Changing a nanobody against a HicA family toxin

The target is the type II toxin-antitoxin system HicA family toxin from Chitinophaga.

Target sequence: MNNLSSSGVSLDTFRSFLLSKGFQFRFIPGGFEKWARPGKDRPVIIRMYQDPVPQFIVRTALRGILLRQEELQAFIDQELA

Starting nanobody, numbered sequentially from its first residue: QVQLVESGGGSVQPGESLRLSCQASGRTFRIIGGAWYRQAPGKQRELVARILPRGGKLYGDSAWGRFTISRDNTRNTVYLQMTSLNVEDTAVYYCNGKLASVDDPRDRREYWGRGTQVTVSS

In silico complex, binder last:
Amino acid sequence: MNNLSSSGVSLDTFRSFLLSKGFQFRFIPGGFEKWARPGKDRPVIIRMYQDPVPQFIVRTALRGILLRQEELQAFIDQELA
Amino acid sequence: QVQLVESGGGSVQPGESLRLSCQASGRTFRIIGGAWYRQAPGKQRELVARILPRGGKLYGDSAWGRFTISRDNTRNTVYLQMTSLNVEDTAVYYCNGKLASVDDPRDRREYWGRGTQVTVSS
Repeated sequence: MNNLSSSGVSLDTFRSFLLSKGFQFRFIPGGFEKWARPGKDRPVIIRMYQDPVPQFIVRTALRGILLRQEELQAFIDQELA
Repeated sequence: QVQLVESGGGSVQPGESLRLSCQASGRTFRIIGGAWYRQAPGKQRELVARILPRGGKLYGDSAWGRFTISRDNTRNTVYLQMTSLNVEDTAVYYCNGKLASVDDPRDRREYWGRGTQVTVSS
């Protein structure tokens, strides 16, 4: 279900992944949410109500925070196990 | 039929605390995630706090540092512990619950409670 290949990642799964990497949630106006961690890389901004998070957005976010898709996939696999 | 029932609202003075509860009725579905929203007169409904199925917690700007969301699976209940309340926290607080069927956890549904009033005034 929460496969990276074609449909993207469940919004709640992606939120959980960001939390596991030390990111904190902040609301911003316009139906967006901002994820940041202190003194680190670029914030991740995603739509608050877009579920699943599209694959393009996931890839762009991971590149901006210097994490690999393999890390996200491992997180998803543990959730399914 | 499953219902979400909020309780714990009421009138308090600034600086006091309240604990809101949101319980799913029956035993057919379990709360796996939940959220509290609030709406003051003349304002838009805003997210106060959310607990994700894996236990992660999100807080809106108005709640950060003062409120804590939690879940008790044995009571099928989501809580919002509110501390250091001020007059700007006066609102109707709504529970939004994500529930999963006990028999088929992939059968997931989302419900809203009817709301509980919180009033903070001298």

Every structure and every binding outcome described here was computed, and none was measured in a laboratory.

The first candidate carried a single change, G56F, which was predicted to make binding weaker. Position 56 lies in CDR2 of the binder. In the starting design its glycine, with no side chain to offer, came only marginally near the target's L19. Phenylalanine put a large aromatic ring there, but the model could not place that ring dependably, so its new contacts are unknown. An aromatic ring beside a leucine is reasonable chemistry in general, and the contacts do not explain the loss. The starting design remained the current lead.

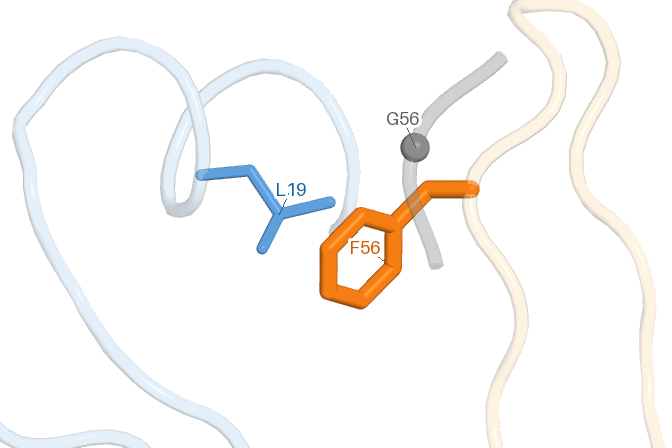
G56F beside the target's L19, with the old side chain in gray, the new one in orange and the target's residue in blue. Here and below, any dashes link polar atoms that lie close in one sampled model; some don't hold up in repeat predictions, and the text doesn't count them.

The next candidate changed K98 in CDR3 to histidine. The interaction between the target and the K98H variant was predicted to suffer. In the current lead, K98 formed a salt bridge with the target's D12, a positive charge meeting a negative one. No trustworthy position emerged for H98. A likely reason for the loss is charge: histidine is mostly neutral at ordinary pH, so it would be a poorer partner for an aspartate than lysine is. K98 was kept.

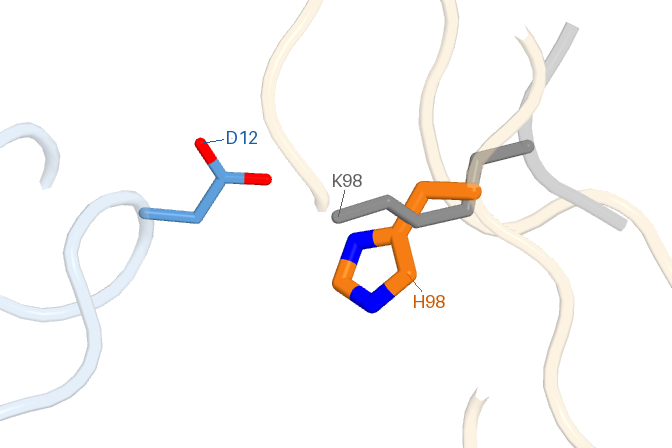
K98H near the target's D12.

The same lysine was then changed to tyrosine. As for K98Y, the binder was expected to end up binding worse. The starting point was again the salt bridge between the binder's K98 and the target's D12. Tyrosine is large and aromatic and can form hydrogen bonds, but it carries no positive charge, which may be why it could not stand in for lysine. The model was unsure where Y98 would sit, so this remains an inference. The current lead was unchanged.

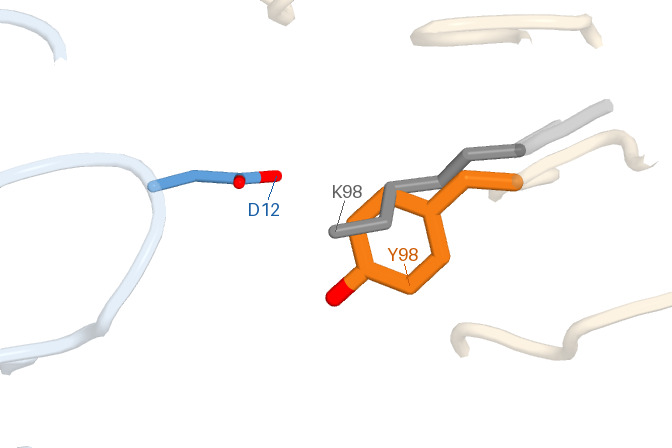
K98Y near the target's D12.

Three CDR2 changes came together in the next candidate: L52F, R54N and G56A. Once they were made, the interaction with the target was predicted to be undermined. Before the changes, L52 lay against D12 and R15 of the target, R54 lay against F75 and E79, and G56 was only marginally near L19. None of the three new residues could be placed with confidence. One possible contribution is the loss of R54's positive charge near the acidic E79, since asparagine is shorter and neutral. Because the changes were made together, the loss cannot be assigned to any one of them. None was carried forward.

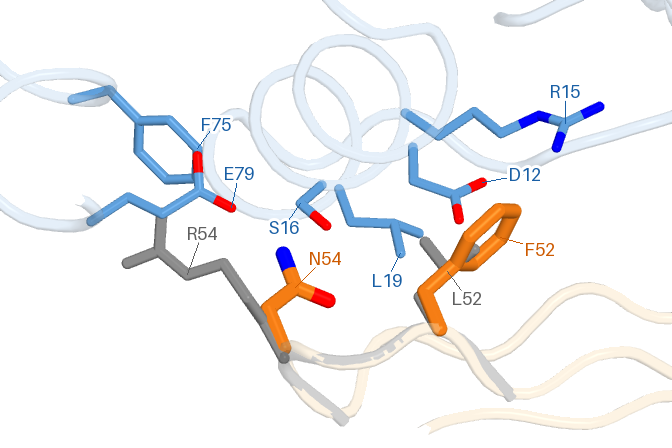
L52F and R54N, laid onto the earlier design's pose, with the target's D12, R15, S16, L19, F75 and E79.

The next candidate kept L52 and combined I31R, R54N and G56A. Together these were predicted to make binding weaker. I31, in CDR1, had no lasting contact with the target, so replacing it with arginine removed no known interaction. R54 again gave up its place against F75 and E79, and G56 its slight approach to L19. The modelled positions of all three new residues were unreliable. Asparagine's lack of charge beside E79 may have mattered here too, but the combination does not isolate it. The current lead was still the starting design.

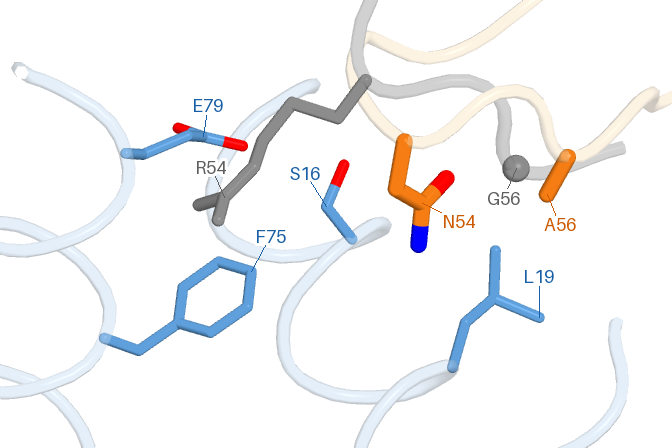
R54N and G56A near the target's S16, L19, F75 and E79.

Next came L52F, G56L and L58I, all in CDR2. The interaction between the target and this variant was predicted to suffer badly. L52 had rested on D12 and R15, while L58 had rested on L19, F25 and W35, a largely hydrophobic patch of the target. Isoleucine is as greasy as leucine but branches closer to the backbone, so a difference in shape could have disturbed that contact. None of the replacements had a reliable modelled position, and the three effects cannot be separated. All three original residues stayed.

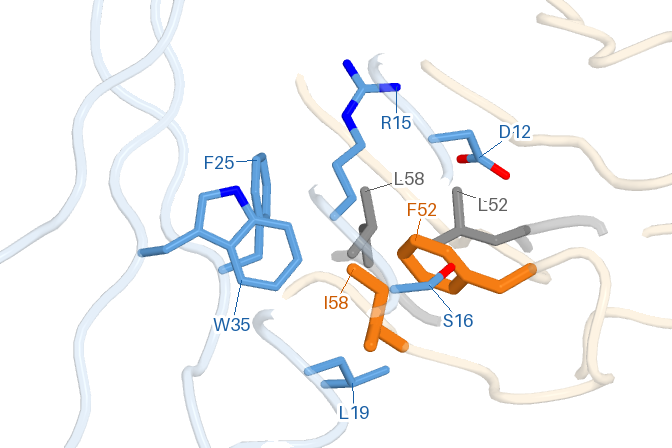
L52F and L58I near the target's D12, R15, S16, L19, F25 and W35.

L52F was then tried by itself. As for this change, the binder was predicted to end up binding much worse. L52 had been in contact with the target's D12 and R15, and F52 had no dependable placement. Both residues are hydrophobic, so the loss may come from size, with the bulkier ring fitting less easily where leucine had sat. Because nothing else was altered, this result does belong to L52F, at least in the prediction. Leucine was retained.

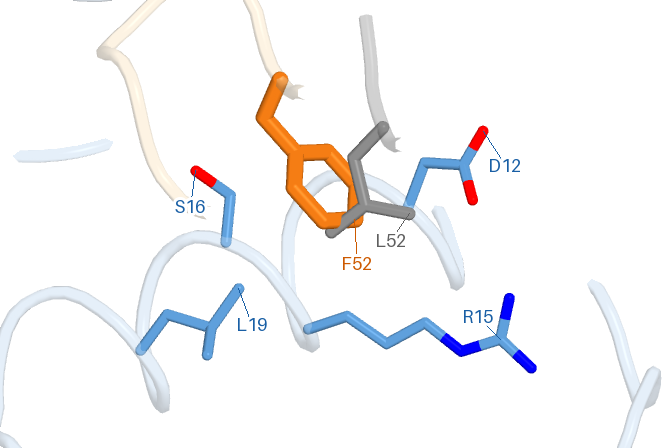
L52F near the target's D12, R15, S16 and L19.

The following candidate joined L52F to R54M and K98H. Once these changes were made, the interaction with the target was predicted to be severely undermined. L52 had touched D12 and R15, R54 had touched F75 and E79, and K98 had paired with D12. Methionine is flexible and greasy, which might suit F75, but it has no charge to offer E79, and histidine again replaced a fully charged lysine. Weaker charge pairing is therefore a plausible part of the loss, though the three changes cannot be told apart here and their modelled positions were uncertain. The current lead did not move.

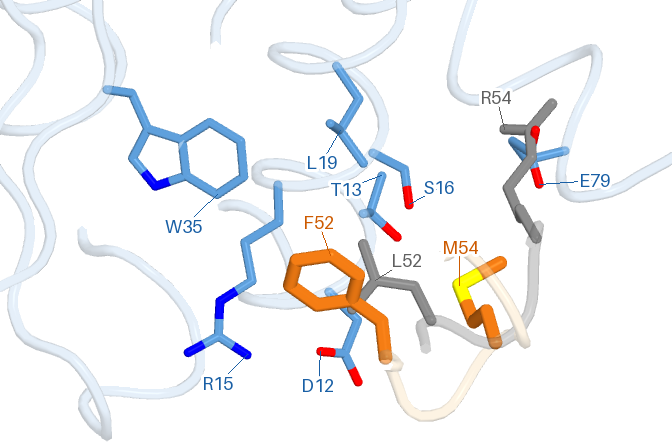
L52F and R54M near the target's D12, T13, R15, S16, L19, W35 and E79.

The next change, K57G, also fell in CDR2. It was predicted to make binding much weaker. K57 had come only marginally near the target's L19, so there was little direct contact to lose. Glycine removes the side chain and makes the backbone more flexible, and a looser loop might hold its neighbors less well. The model gave no firm position for G57, so that explanation is tentative. K57 remained.

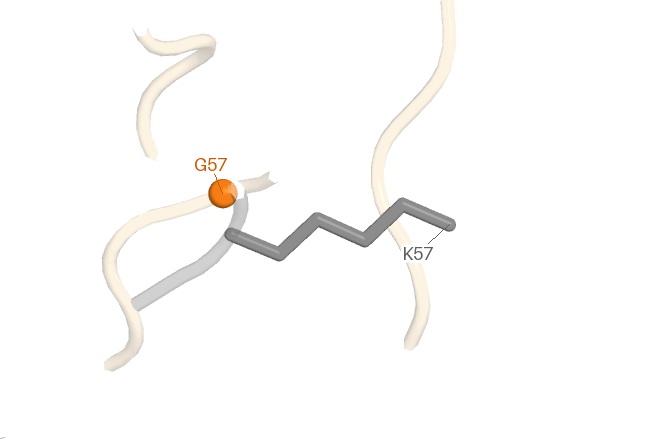
K57G in CDR2, where no target residue is close enough to be drawn.

G56V returned to the glycine near L19. The interaction between the target and the G56V variant was predicted to suffer greatly. Valine is small and hydrophobic, which would seem compatible with a leucine, yet the model found no convincing arrangement for it. Valine's branched side chain does restrict the backbone more than glycine, and this may have disturbed the loop, but the known contacts do not settle the matter. The lead kept G56.

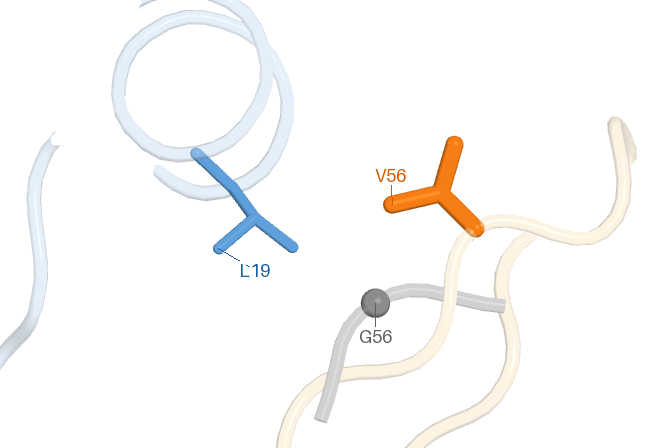
G56V near the target's L19.

The next candidate combined R54T, K57R and L58W. As for this trio, the binder was expected to end up binding much worse. R54 had covered F75 and E79, K57 had been marginally near L19, and L58 had sat against L19, F25 and W35. Threonine is shorter than arginine and uncharged, so it would be less able to serve E79. Tryptophan is much larger than leucine, while K57R kept the positive charge. All three new positions were uncertain in the model, and the loss belongs to the group rather than to any one member. None of the changes was kept.

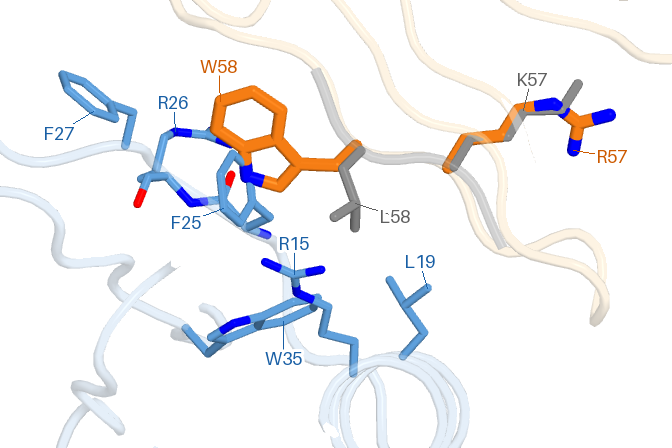
L58W and K57R, laid onto the earlier design's pose, with the target's R15, L19, F25, R26, F27 and W35.

P53R was the next candidate, again in CDR2. Once this change was made, the interaction with the target was predicted to be strengthened. P53 had rested against the target's D12. In the new model, the backbone of R53 formed a hydrogen bond to D12, and its side chain formed a salt bridge with E79. Arginine's positive charge beside an acidic residue is the likeliest reason for the gain. This design became the current lead, so R53 was carried forward.

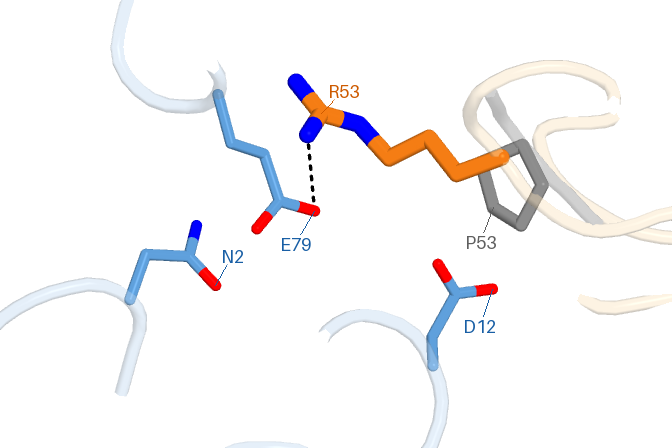
P53R near the target's N2, D12 and E79.

Working from that lead, the next candidate combined L52I, R53K and L58P. Together they were predicted to make binding much weaker. L52 had been against D12 and R15, R53 had its backbone hydrogen bond to D12 and its salt bridge with E79, and L58 had been against L19, F25 and W35. Lysine keeps a positive charge, so a loss of charge at 53 does not account for the result. Proline is rigid and smaller than leucine, which could have harmed the hydrophobic contact at 58, but no new residue had a firm position and the changes were not separated. The lead kept R53.

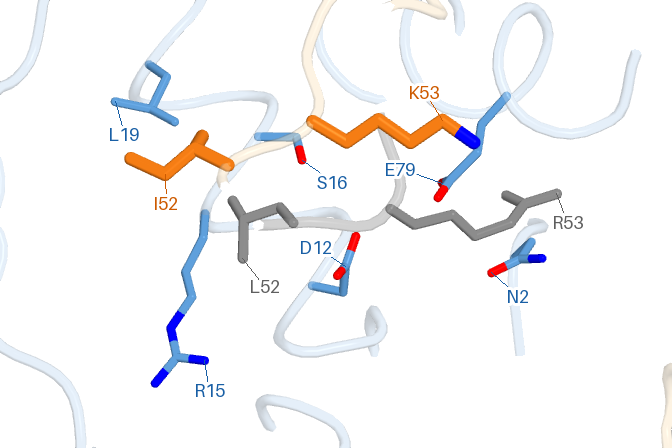
L52I and R53K, laid onto the earlier design's pose, with the target's N2, D12, R15, S16, L19 and E79.

The next candidate brought together R53S, L58F and R108L. The interaction between the target and this variant was predicted to benefit greatly. S53 gave up the salt bridge with E79, but it kept the backbone hydrogen bond to D12 and added one from its side chain to the same aspartate. At 58, phenylalanine lay against R15, F25 and W35, where leucine had touched L19, F25 and W35. Position 108, in CDR3, had no lasting contact with the target before or after. An aromatic side chain suits a site lined by F25 and W35, which may have helped, but the three changes arrived together and none can claim the gain. All three were carried forward in the new lead.

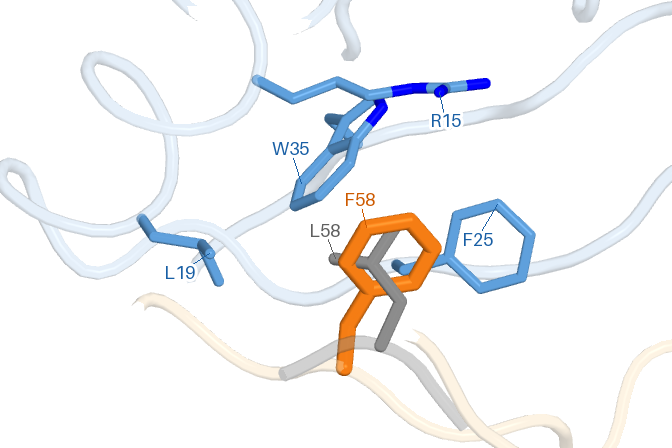
L58F near the target's R15, L19, F25 and W35.

F58R tested that same position in the new lead. As for this change, the binder was predicted to end up binding much worse. F58 had been resting on R15, F25 and W35. Arginine would bring a positive charge close to the target's own positive R15 and would replace a hydrophobic ring beside F25 and W35, so poor charge matching is a reasonable explanation. Where R58 would sit was not clear from the model. F58 stayed in the lead.

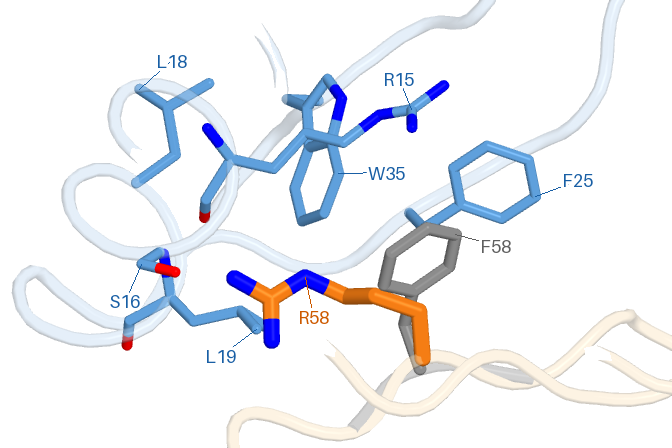
F58R, laid onto the earlier design's pose, with the target's R15, S16, L18, L19, F25 and W35.

The next candidate changed R54 to proline. Once R54P was made, the interaction with the target was predicted to be severely undermined. In this lead, R54 lay against S16, F75 and L80, and its side chain made a hydrogen bond to the backbone of F75. P54 touched E79 instead and lost those other contacts. Elsewhere, K98 gained a salt bridge with D12, but the overall prediction still fell sharply. Proline's short, uncharged side chain cannot make the hydrogen bond that arginine made, which probably contributed. Arginine was retained.

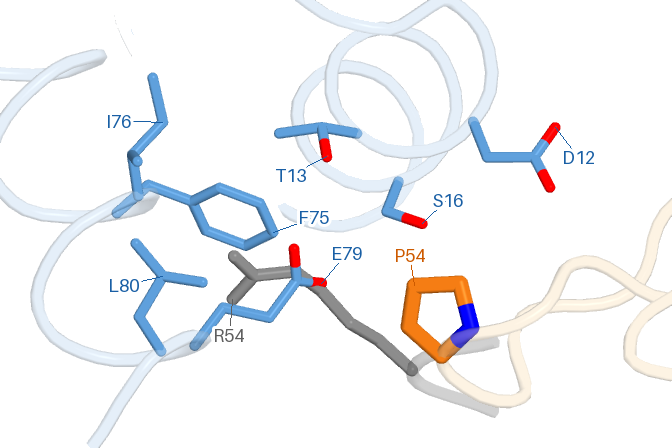
R54P near the target's D12, T13, S16, F75, I76, E79 and L80.

S53G then removed the side chain at 53. It was predicted to make binding much weaker. S53 had been joined to D12 by hydrogen bonds from both its backbone and its side chain. G53 kept the backbone bond and lost the other, as it must, because glycine has no side chain. That missing hydrogen bond is the clearest likely cause. S53 remained in the lead.

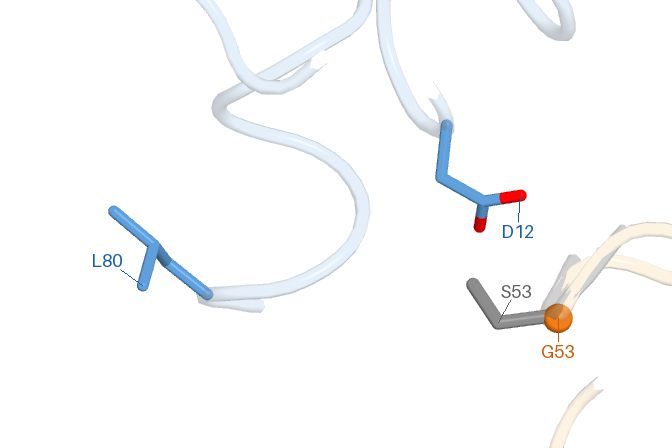
S53G near the target's D12 and L80.

R50K was a change between two positively charged residues in CDR2. The interaction between the target and the R50K variant was predicted to suffer greatly. R50 sat close to the target's R15, a pairing of like charges that looks unfavorable on paper. Lysine would not remove that repulsion, since it is positive too, and K50 had no settled position in the model. The contacts do not show why arginine was so strongly preferred. R50 was kept.

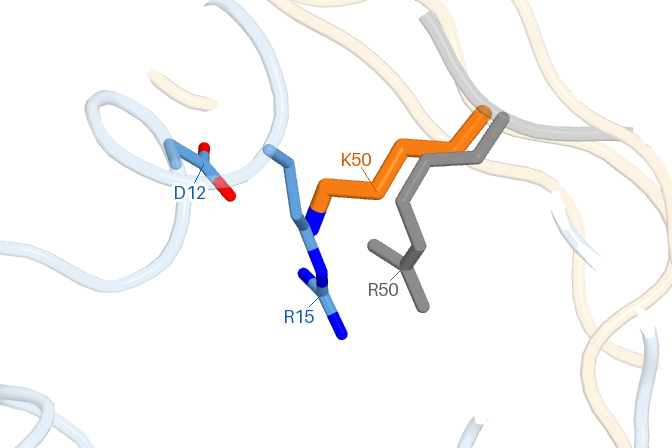
R50K near the target's D12 and R15.

The next candidate placed tyrosine at position 56, in a lead that already carried S53, F58 and L108. As for G56Y, the binder was predicted to end up binding better. G56 had been only marginally near L19, whereas Y56 lay against S16, L19, S20 and F75. Tyrosine combines an aromatic ring with a polar hydroxyl group, which may suit a surface that mixes hydrophobic residues with serines. This change was added to the lead.

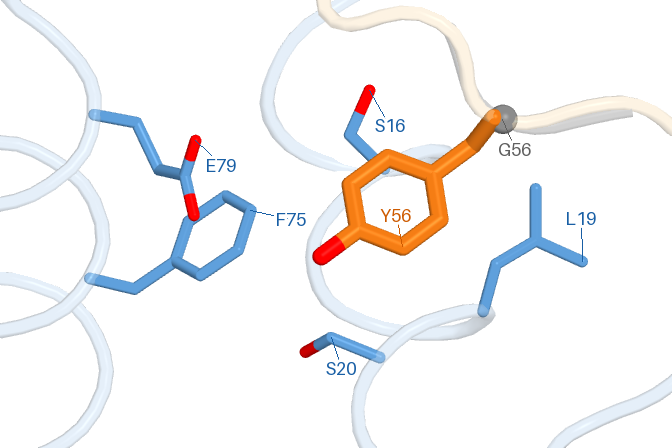
G56Y near the target's S16, L19, S20, F75 and E79.

That candidate was the overall best. It differs from the starting design by P53S, G56Y, L58F and R108L, and it was predicted to bind far better than the start.

Final design: QVQLVESGGGSVQPGESLRLSCQASGRTFRIIGGAWYRQAPGKQRELVARILSRGYKFYGDSAWGRFTISRDNTRNTVYLQMTSLNVEDTAVYYCNGKLASVDDPRDLREYWGRGTQVTVSS

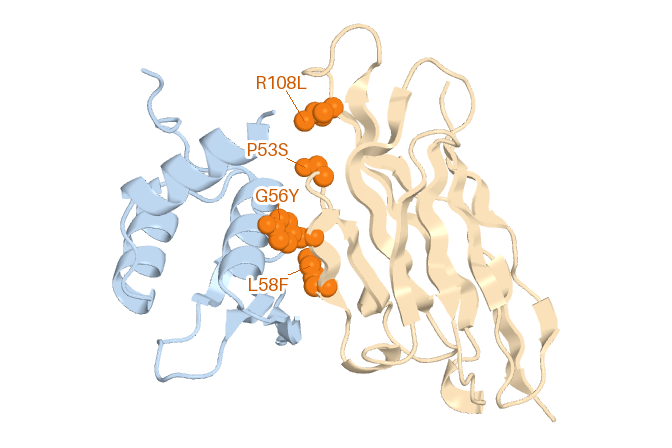
The whole final complex, with the target in pale blue, the binder in pale orange and the side chains that differ from the start as orange spheres.

The predictions favor a binder that reaches this target mainly through CDR2, with support from CDR3. At 53, they favor a small polar residue: serine bonded to D12 through both backbone and side chain, and glycine lost heavily. Arginine at 53 also improved on proline, but serine's advantage over arginine came with other changes and is not isolated. At 58, the site beside F25 and W35 favors a hydrophobic side chain. Phenylalanine was part of a large gain, a charged arginine there is best avoided, and isoleucine, tryptophan and proline were tried only in losing combinations.

At 56, tyrosine was favored in the later design, touching S16, L19, S20 and F75. Phenylalanine and valine were not favored in the starting design, so neither bulk nor an aromatic ring is a safe rule there. At 54, arginine is worth keeping. In the final model it hydrogen-bonds to T13 and lies against F75 and E79. Proline lost on its own, while asparagine, methionine and threonine appeared only in losing groups.

Leucine is favored at 52, where it lies against D12, R15 and S16, and phenylalanine alone was costly. Lysine is favored at 98, since histidine and tyrosine both lost. Its acidic partner was D12 at the start and D51 in the final model, so the positive charge appears to matter more than one fixed partner. The predictions also favor keeping R50 and K57, although the contacts explain neither preference well. L47, in the framework, was never varied and rests on F25, so it is sensible to leave it alone.